Client: How does an antibody hold a site where acidic and basic side chains crowd among aromatic rings and loop backbone? My target is a cupin domain-containing protein from Pseudomonadota, and my binder is an Fv.

Target sequence: MERSDLIFTDDARVAIITMSAGEESPWHHHTHVAKNIVCLSGNIVLQYGLQKTRVSLSPGQIHPIPPRVIHKLINSEKEPSSYLLIQKGSYDFVPSD

Starting Fv: VH: QVQLVQSGAEVKKPGSSVKVSCKASGYTFTSFKMHWVRQAPGQGLEWIGYIYPGDGDTEYNQKFKDKATITADESTNTAYMELSSLRSEDTAVYYCARFGLVSGYWGQGTLVTVSS VL: DIQMTQSPSTLSASVGDRVTITCSASSSVEFVHWYQQKPGKAPKLLIYTTSNLQSGVPARFSGSGSGTEFTLTISSLQPDDFATYYCHQFETPPFTFGQGTKVEVK

Modelled complex:
């Protein structure tokens, strides 16, 4: 993943994330960070929660990810996809299996 | 200005407990985790745990899980760490700290000496 | 747990030397902070998020690295720089520190 930070403070991070073809994030959550994901180009798949609900985001579509909700981001396309990451709260990164 | 002011040095007997305070000012106390860090004489820094005062959530290093209890009082903007069943190896300087993506604020440290 | 391992543990240097301290993470981290600590004082933030100088920190300090390998460099050591330096990952609990690197007079 490639990151371009637009806002970077102790309690807020706004970035453009570019995912290569087929790239996936690990399963993870944040204890005190609320996220919003806005697809900018290509297609971003969000999987979240204990039931691993799957949502596909086209450009312009937004999805929230509350604190403590496990999630994973996937670019299942054969080309790069990008999204706007909006994070508010006290940063951490807690990986899951 | 962010400031973290800790309670004074303590001398304790083995088997007793101690409660160290950390009064925060210059920021919204409930919006940031408050961390505790230990430094034994001549040794490095060890993370003990944190509290998020906004919801009371705590996280502990497994090494200190049965030794330390972290609490916070929103009305006084003060975090506390209690060390139980003190032993001589608990002799250390204890720091409170606020860690962030672009910051690292530390209290002045509290020396806890445990002697028989 | 992500273990942070600093090298060297102790470094003897003279004023004017170029000093390089490394920090290795047992698994990938996005960034590290670097702290300076002098005896009897709290740690002081020098570099945040791998490469950004904290306000008031002299330009002779720089940081670099990514993934599992990070470096703190002092381009020309000054008398005020004899101290112990720590790297710190602030991403995944437990939020571990390197064991420290003491920079002392040769």
């Amino acid at each position: 993943m490639e990151r371009s930070d637009l806002i970077f403070t102790d309690d807020a991070r706004v970035a453009i994330i570019t995912m290569s073809a087929g790239e996936e994030s690990p399963w993870h959550h944040h204890t005190h960070v609320a996220k919003n994901i806005v697809c900018l180009s290509g297609n971003i798949v969000l999987q979240y929660g204990l039931q691993k609900t799957r949502v596909s985001l086209s450009p312009g579509q937004i999805h929230p990810i509350p604190p403590r909700v496990i999630h994973k981001l996937i670019n299942s396309e054969k080309e790069p996809s990008s999204y706007l990451l909006i994070q508010k709260g006290s940063y951490d990164f807690v990986p899951s299996d | 200005q962010v400031q973290l002011v800790q309670s004074g040095a303590e001398v304790k007997k083995p088997g007793s407990s101690v409660k160290v305070s950390c009064k925060a000012s210059g920021y919204t106390f409930t919006s940031f985790k408050m961390h505790w860090v230990r430094q034994a004489p001549g040794q490095g820094l060890e993370w003990i745990g944190y509290i998020y005062p906004g919801d009371g959530d705590t996280e502990y290093n497994q090494k200190f899980k049965d030794k330390a209890t972290i609490t916070a009082d929103e009305s006084t903007n003060t975090a506390y760490m209690e060390l139980s069943s003190l032993r001589s190896e608990d002799t250390a300087v204890y720091y409170c700290a606020r860690f962030g993506l672009v910051s690292g604020y530390w209290g002045q440290g509290t020396l806890v000496t445990v002697s028989s | 747990d992500i273990q942070m391992t600093q090298s060297p543990s102790t470094l003897s240097a003279s004023v004017g030397d170029r000093v390089t301290i490394t920090c290795s993470a047992s698994s990938s981290v996005e960034f590290v902070h670097w702290y300076q600590q002098k005896p009897g004082k709290a740690p002081k933030l020098l570099i945040y998020t791998t490469s950004n100088l904290q306000s008031g920190v002299p330009a002779r300090f720089s940081g670099s690295g990514s993934g599992t390998e990070f470096t703190l460099t002092i381009s020309s050591l000054q008398p005020d720089d004899f101290a112990t330096y720590y790297c710190h990952q602030f991403e995944t609990p437990p939020f571990t520190f390197g064991q420290g690197t003491k920079v002392e007079v040769k």

Consultant: It has to suit both charge and shape. The starting Fv spans target F8 to R13, T31 and H32, and S90 to P95, and also reaches R3 and R68. Binder residues carry VH or VL, numbered sequentially along each chain, and all others are the target's. Every structure and outcome here is computed, not measured. Each round is compared with the baseline, the best design so far.

Client: Round 1 pairs VH K33H with VH L101W. The lysine bonds to T31 and forms a salt bridge with D92; the leucine rests on F8 and Y91. What is your verdict?

Consultant: Unfavourable; predicted binding goes down. The histidine trades those polar links for hydrogen bonds to S90, and the tryptophan extends to R13. Lost charge pairing or added bulk could be responsible.

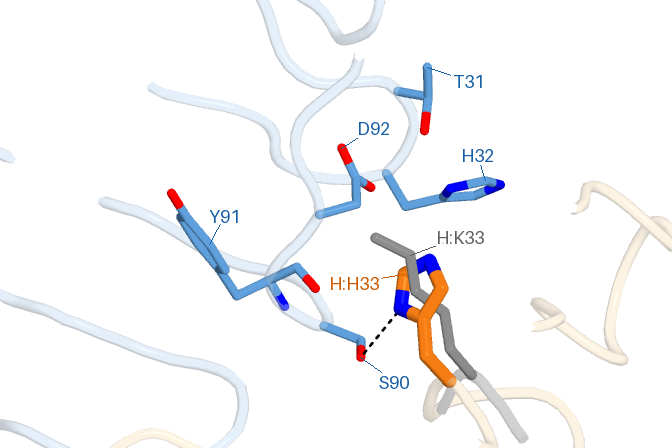
VH K33H near target T31, H32, S90 and D92, with the old side chain gray, the new one orange and target residues blue. Throughout, dashed lines are the polar contacts of just the one model drawn; only those that persist from model to model count as bonds in the text.

Client: Round 2 is VL E91Q alone. The glutamate lies against target Y91 and F93, bonding backbone to backbone with F93. The effect?

Consultant: Positive, as predicted, and it enters the baseline. Glutamine makes the same contacts, so they don't explain the gain. Possibly a neutral amide sits more easily than a charge beside aromatic rings, in a loop that also carries D92.

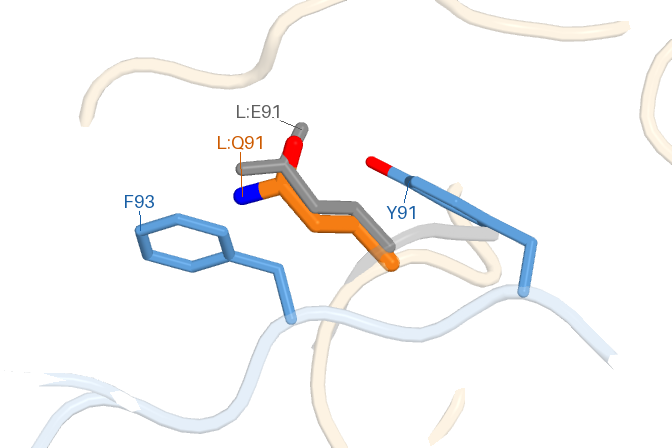
VL E91Q beside target Y91 and F93.

Client: Round 3 combines VH K33H with VL T92S. The lysine holds T31 and D92, while the threonine bonds to the F93 backbone and touches P95. Does that leave binding intact?

Consultant: No, predicted binding is badly impaired. The complex is too uncertain to read new contacts from. Serine lacks a methyl group that may help against P95, but neither mutation can be singled out.

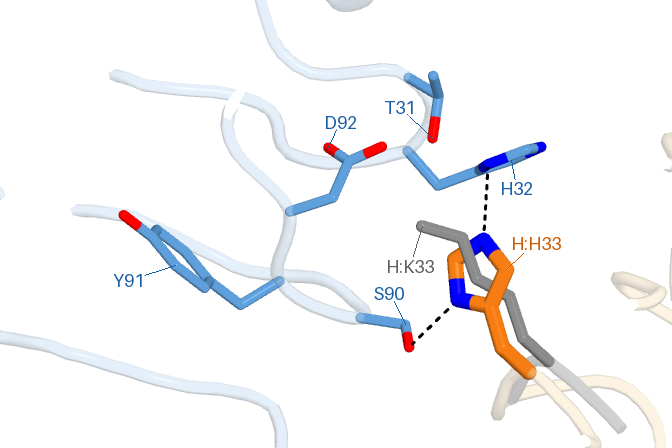
VH K33H with target T31, H32, S90, Y91 and D92.

Client: Round 4 brings VH Y52N and VL T49P. The tyrosine covers H32 and S90, and the threonine meets F8. Do they reduce binding?

Consultant: Yes, sharply, in the prediction. The asparagine hydrogen-bonds to H32 but leaves S90, while the proline still meets F8. A small amide may be a poor substitute for a ring, or proline may strain its loop.

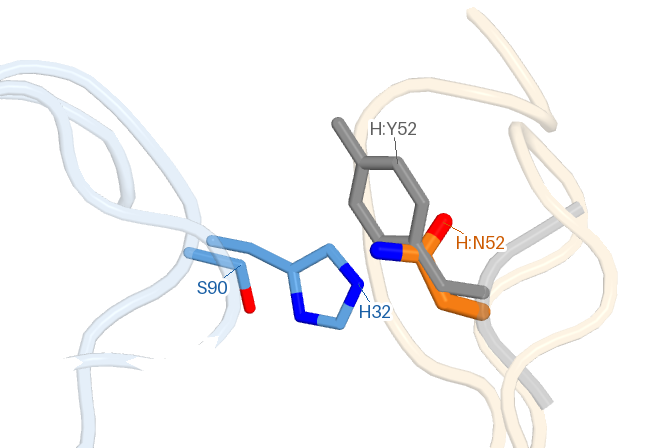
VH Y52N near target H32 and S90.

Client: Round 5 has VH Y52H and VH D55A. Again the tyrosine covers H32 and S90, and the aspartate hydrogen-bonds to H32. Should they go into affinity maturation?

Consultant: Optional; predicted binding seems unaffected, so the baseline stays. The new histidine still lies against H32, which the alanine only grazes. VH Y50 now touches H32 and VH D57 bonds to it, so neighbours may be compensating.

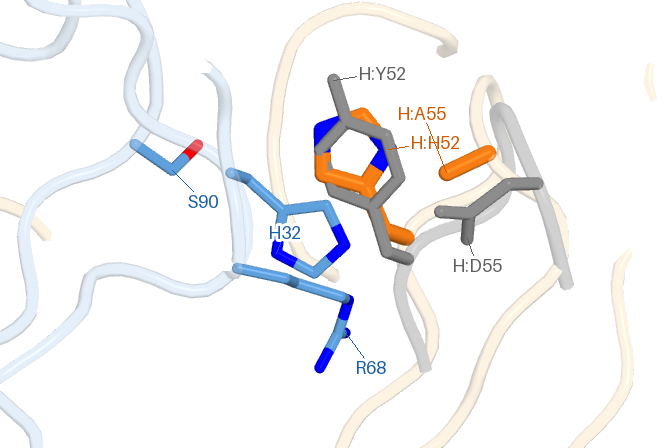
VH Y52H and VH D55A with target H32, R68 and S90.

Client: Round 6 is VH D55S with VH G100Y. The aspartate bonds to H32, and the glycine just brushes D10. Briefly, what happens to binding?

Consultant: It is predicted to suffer greatly. The Fv docks differently, with the serine bonding to Q61 and the tyrosine against N36, I62, H63 and P64. I suspect the original arrangement has no room for a ring in place of that glycine.

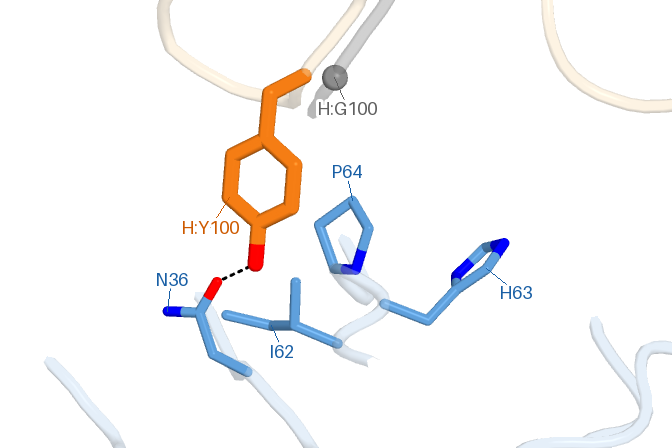
VH G100Y near target N36, I62, H63 and P64, with the old binder laid onto the new pose.

Client: Round 7 joins VH F32L and VH S103N. The phenylalanine lies over D10 and D11, and the serine bonds to D10 through side chain and backbone. Your verdict?

Consultant: Unfavourable; modelled binding falls. The leucine keeps both aspartates and adds S90, and the asparagine keeps the bonds to D10. VL Q91 loses touch with target Y91, but the contacts offer no clear explanation.

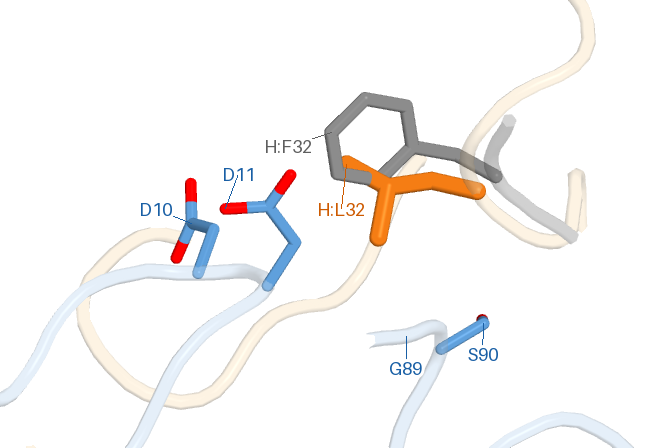
VH F32L among target D10, D11, G89 and S90.

Client: Round 8 tries VH K33W and VL Q91M. The lysine links T31 and D92; the glutamine lies along target Y91 and F93. In a word?

Consultant: Negative, and strongly so in the prediction. The tryptophan bonds to H32 but gives up the T31 bond and the salt bridge. The methionine keeps F93 and loses Y91. Large, greasy replacements may fit poorly here, though either could dominate.

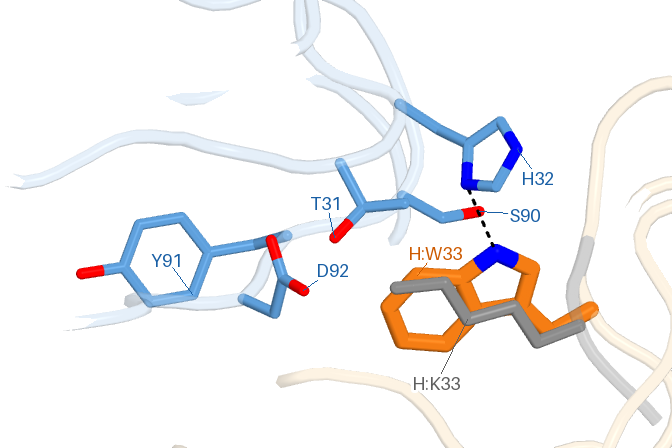
VH K33W with target T31, H32, S90, Y91 and D92.

Client: Round 9 pairs VH L101R with VL F31H. The leucine touches F8, T9 and Y91, its backbone bonding to D10, and the phenylalanine rests on Y91. Is binding left intact?

Consultant: Yes, and it is predicted to improve, so both join the baseline. The arginine keeps the leucine's contacts, reaches R13, and hydrogen-bonds to Q87 and the backbone of T9 and A12. The histidine only skims F8. Arginine's long stem and polar tip look well matched to this spot, although the gain belongs to the pair.

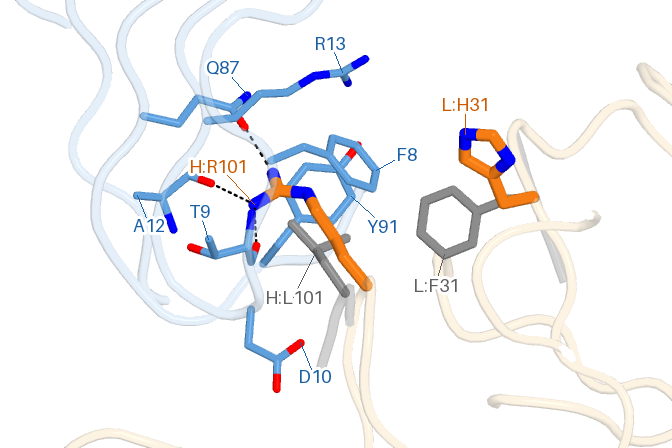
VH L101R and VL F31H with target F8, T9, A12, R13, Q87 and Y91.

Client: Round 10 has VH S31K and VH D55S. The serine hardly reaches S90, and the aspartate bonds to H32. Do they reduce binding?

Consultant: No, predicted binding holds, and the baseline is unchanged. The new lysine forms a salt bridge with D11, but the bond from VH D55 goes, and VH K33 trades T31 and D92 for a bond to H32. Gains and losses may cancel.

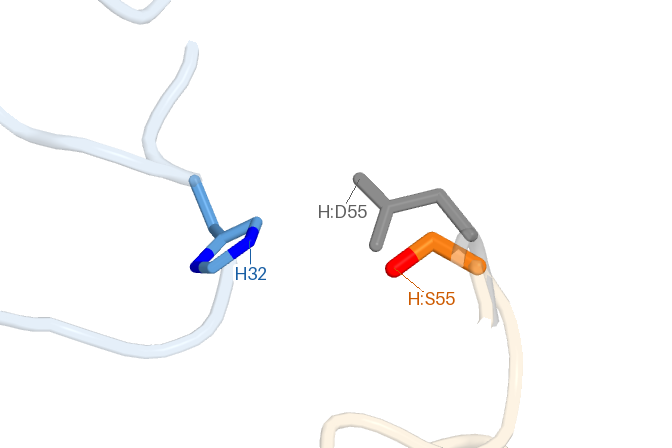
VH D55S beside target H32.

Client: Round 11 combines VH K33H with VL T49S. The lysine still holds T31 and D92, and the threonine meets F8. Should these be kept?

Consultant: Yes; they seem to boost predicted binding, and both are carried forward. The histidine bonds to H32 and S90, the serine stays against F8, and VL E30 regains a salt bridge with R3 lost in round 9. VH K33H also appears in two losing pairs, so its value may depend on its surroundings, or the serine may supply the gain.

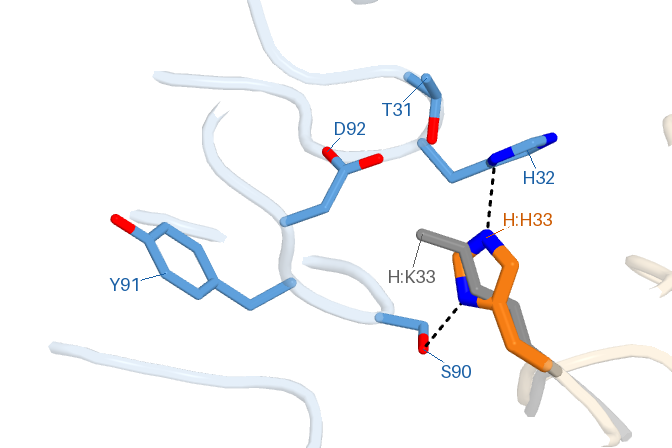
VH K33H near target T31, H32, S90 and D92.

Client: Round 12 is VH F32E with VH R101M. The phenylalanine covers D10 and D11; the arginine bonds to T9, A12 and Q87. Briefly, the effect?

Consultant: Predicted binding is heavily impaired. The glutamate bonds to S90 but puts a negative charge beside D11. The methionine retains contact with F8, R13 and Y91 without the arginine's side-chain bonds. Both changes plausibly hurt.

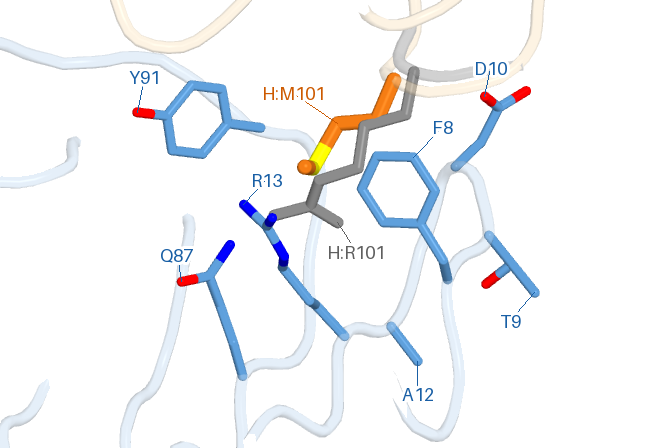
VH R101M with target F8, T9, A12, R13, Q87 and Y91.

Client: Round 13 makes VH R101L and VL Q91E. The arginine reaches from F8 to Q87, and the glutamine holds F93. What verdict would you give?

Consultant: Very unfavourable; predicted binding drops, and no dependable arrangement emerges. Restoring the VL charge and removing the arginine's polar tip may both contribute.

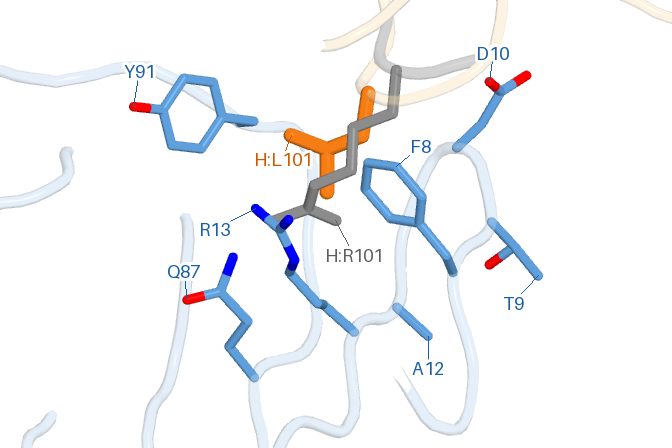
VH R101L with target F8, T9, D10, A12, R13, Q87 and Y91.

Client: Round 14 brings VH Y50V and VH D57G. The tyrosine grazes T31 and D92, while the aspartate touches H32 and pairs with R68. In a word?

Consultant: Negative, by a wide predicted margin. Neither replacement keeps a consistent contact, and VL Q91 lets go of F93. The lost salt bridge may matter, as may the tyrosine's support for nearby loops.

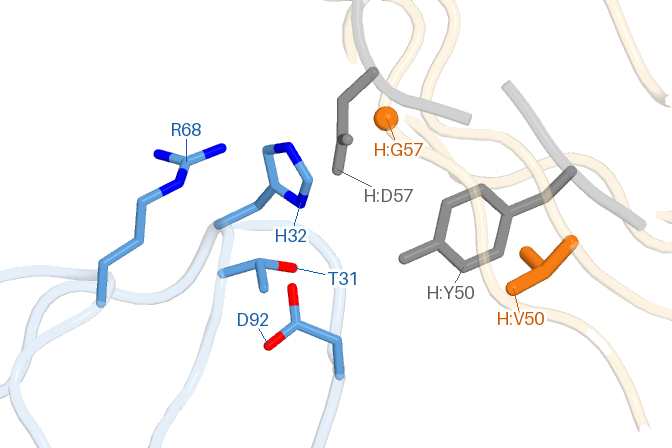
VH D57G and VH Y50V near target T31, H32, R68 and D92.

Client: Round 15 pairs VH Y52G with VL S49T. The tyrosine leans on H32 and the serine on F8. Does binding stay intact?

Consultant: No, it is predicted to weaken severely. The threonine still meets F8, but the glycine has no lasting contact and VH H33 loses S90. The missing ring is my main suspect, though it isn't tested alone.

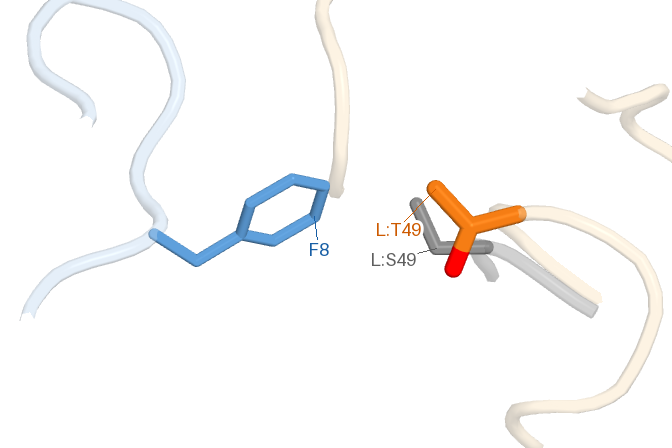
VL S49T beside target F8.

Client: Round 16 is VH R101L by itself. The arginine lies along F8 and Y91, close to R13, bonding to T9, A12 and Q87. Does the mutation reduce binding?

Consultant: Yes, predicted binding falls steeply. Leucine keeps F8, Y91 and the backbone bond to D10, but cannot make the side-chain hydrogen bonds. This isolates the arginine's value, and suggests those bonds outweigh any repulsion from R13.

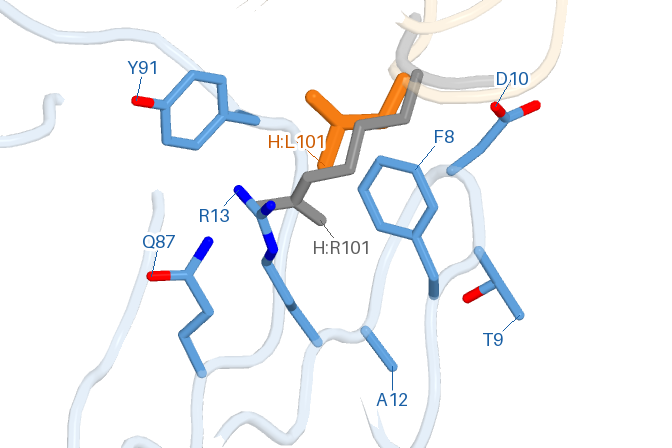
VH R101L among target F8, T9, A12, R13, Q87 and Y91.

Client: Round 17 joins VH Y52S and VH S103F. The tyrosine rests on H32, and the serine bonds to D10. Should they be adopted?

Consultant: No; they seem to undermine predicted binding badly. The new serine still touches H32, but VH D55 loses its bond there and VH H33 its bond to S90. The phenylalanine touches D10 and bonds only through its backbone. Losing either the tyrosine ring or the hydroxyl facing D10 could explain it.

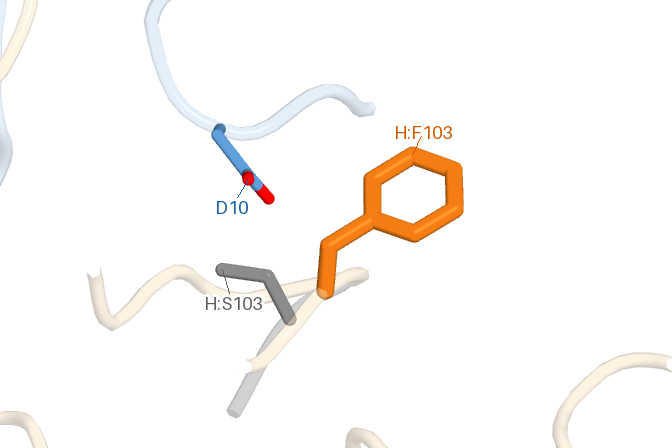
VH S103F beside target D10.

Client: Round 18 has VH H33K and VH R101Q. The histidine bonds to H32 and S90, the arginine to T9, A12 and Q87. Briefly, what about binding?

Consultant: The pair impairs it in the prediction. The lysine recovers T31 and D92, while the glutamine keeps F8, Y91 and the backbone bond to D10. Though polar, it is probably too short to reproduce the arginine's bonds.

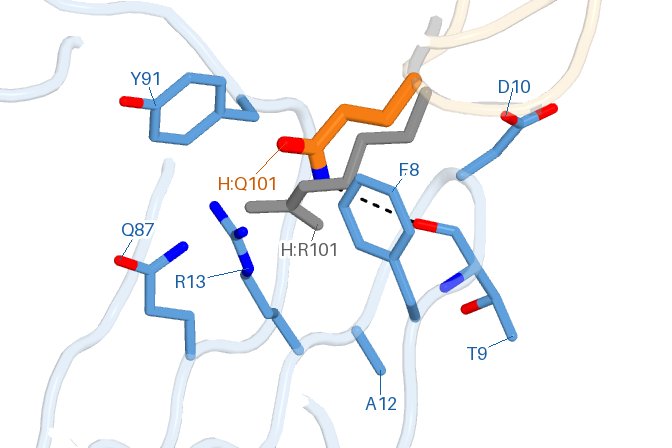
VH R101Q with target F8, T9, A12, R13, Q87 and Y91.

Client: Which design comes out best overall?

Consultant: The baseline from round 11, with VH K33H and L101R plus VL F31H, T49S and E91Q. Its modelled interface is confident, and its predicted binding is far better than at the start.

Final Fv: VH: QVQLVQSGAEVKKPGSSVKVSCKASGYTFTSFHMHWVRQAPGQGLEWIGYIYPGDGDTEYNQKFKDKATITADESTNTAYMELSSLRSEDTAVYYCARFGRVSGYWGQGTLVTVSS VL: DIQMTQSPSTLSASVGDRVTITCSASSSVEHVHWYQQKPGKAPKLLIYSTSNLQSGVPARFSGSGSGTEFTLTISSLQPDDFATYYCHQFQTPPFTFGQGTKVEVK

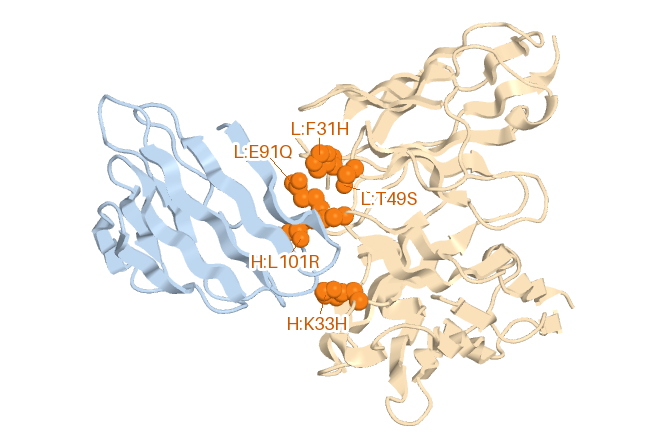
The whole final complex, with the target pale blue, the binder pale orange and side chains that differ from the start as orange spheres.

Client: So what does this target want from a binder?

Consultant: The predictions most clearly favor arginine at VH 101, lying along F8 and Y91 while bonding to T9, A12 and Q87, and neutral glutamine over glutamate at VL 91, against F93. Target D10 is held by VH R98, VH S103 and the CDR-H3 backbone, and R3 and R13 by VL E30.

The remaining preferences rest on paired mutations. They favor rings at VH 32 and VH 52, aspartate at VH 57 facing R68, and threonine at VL 92 against P95. Histidine at VH 33 is favored only in the final setting, with VL S49 and VL H31 beside F8, while VH 55 looks tolerant. The predictions argue against shortening VH R101, adding bulk at VH G100, placing an acid beside D11, or stripping away the side chains around H32.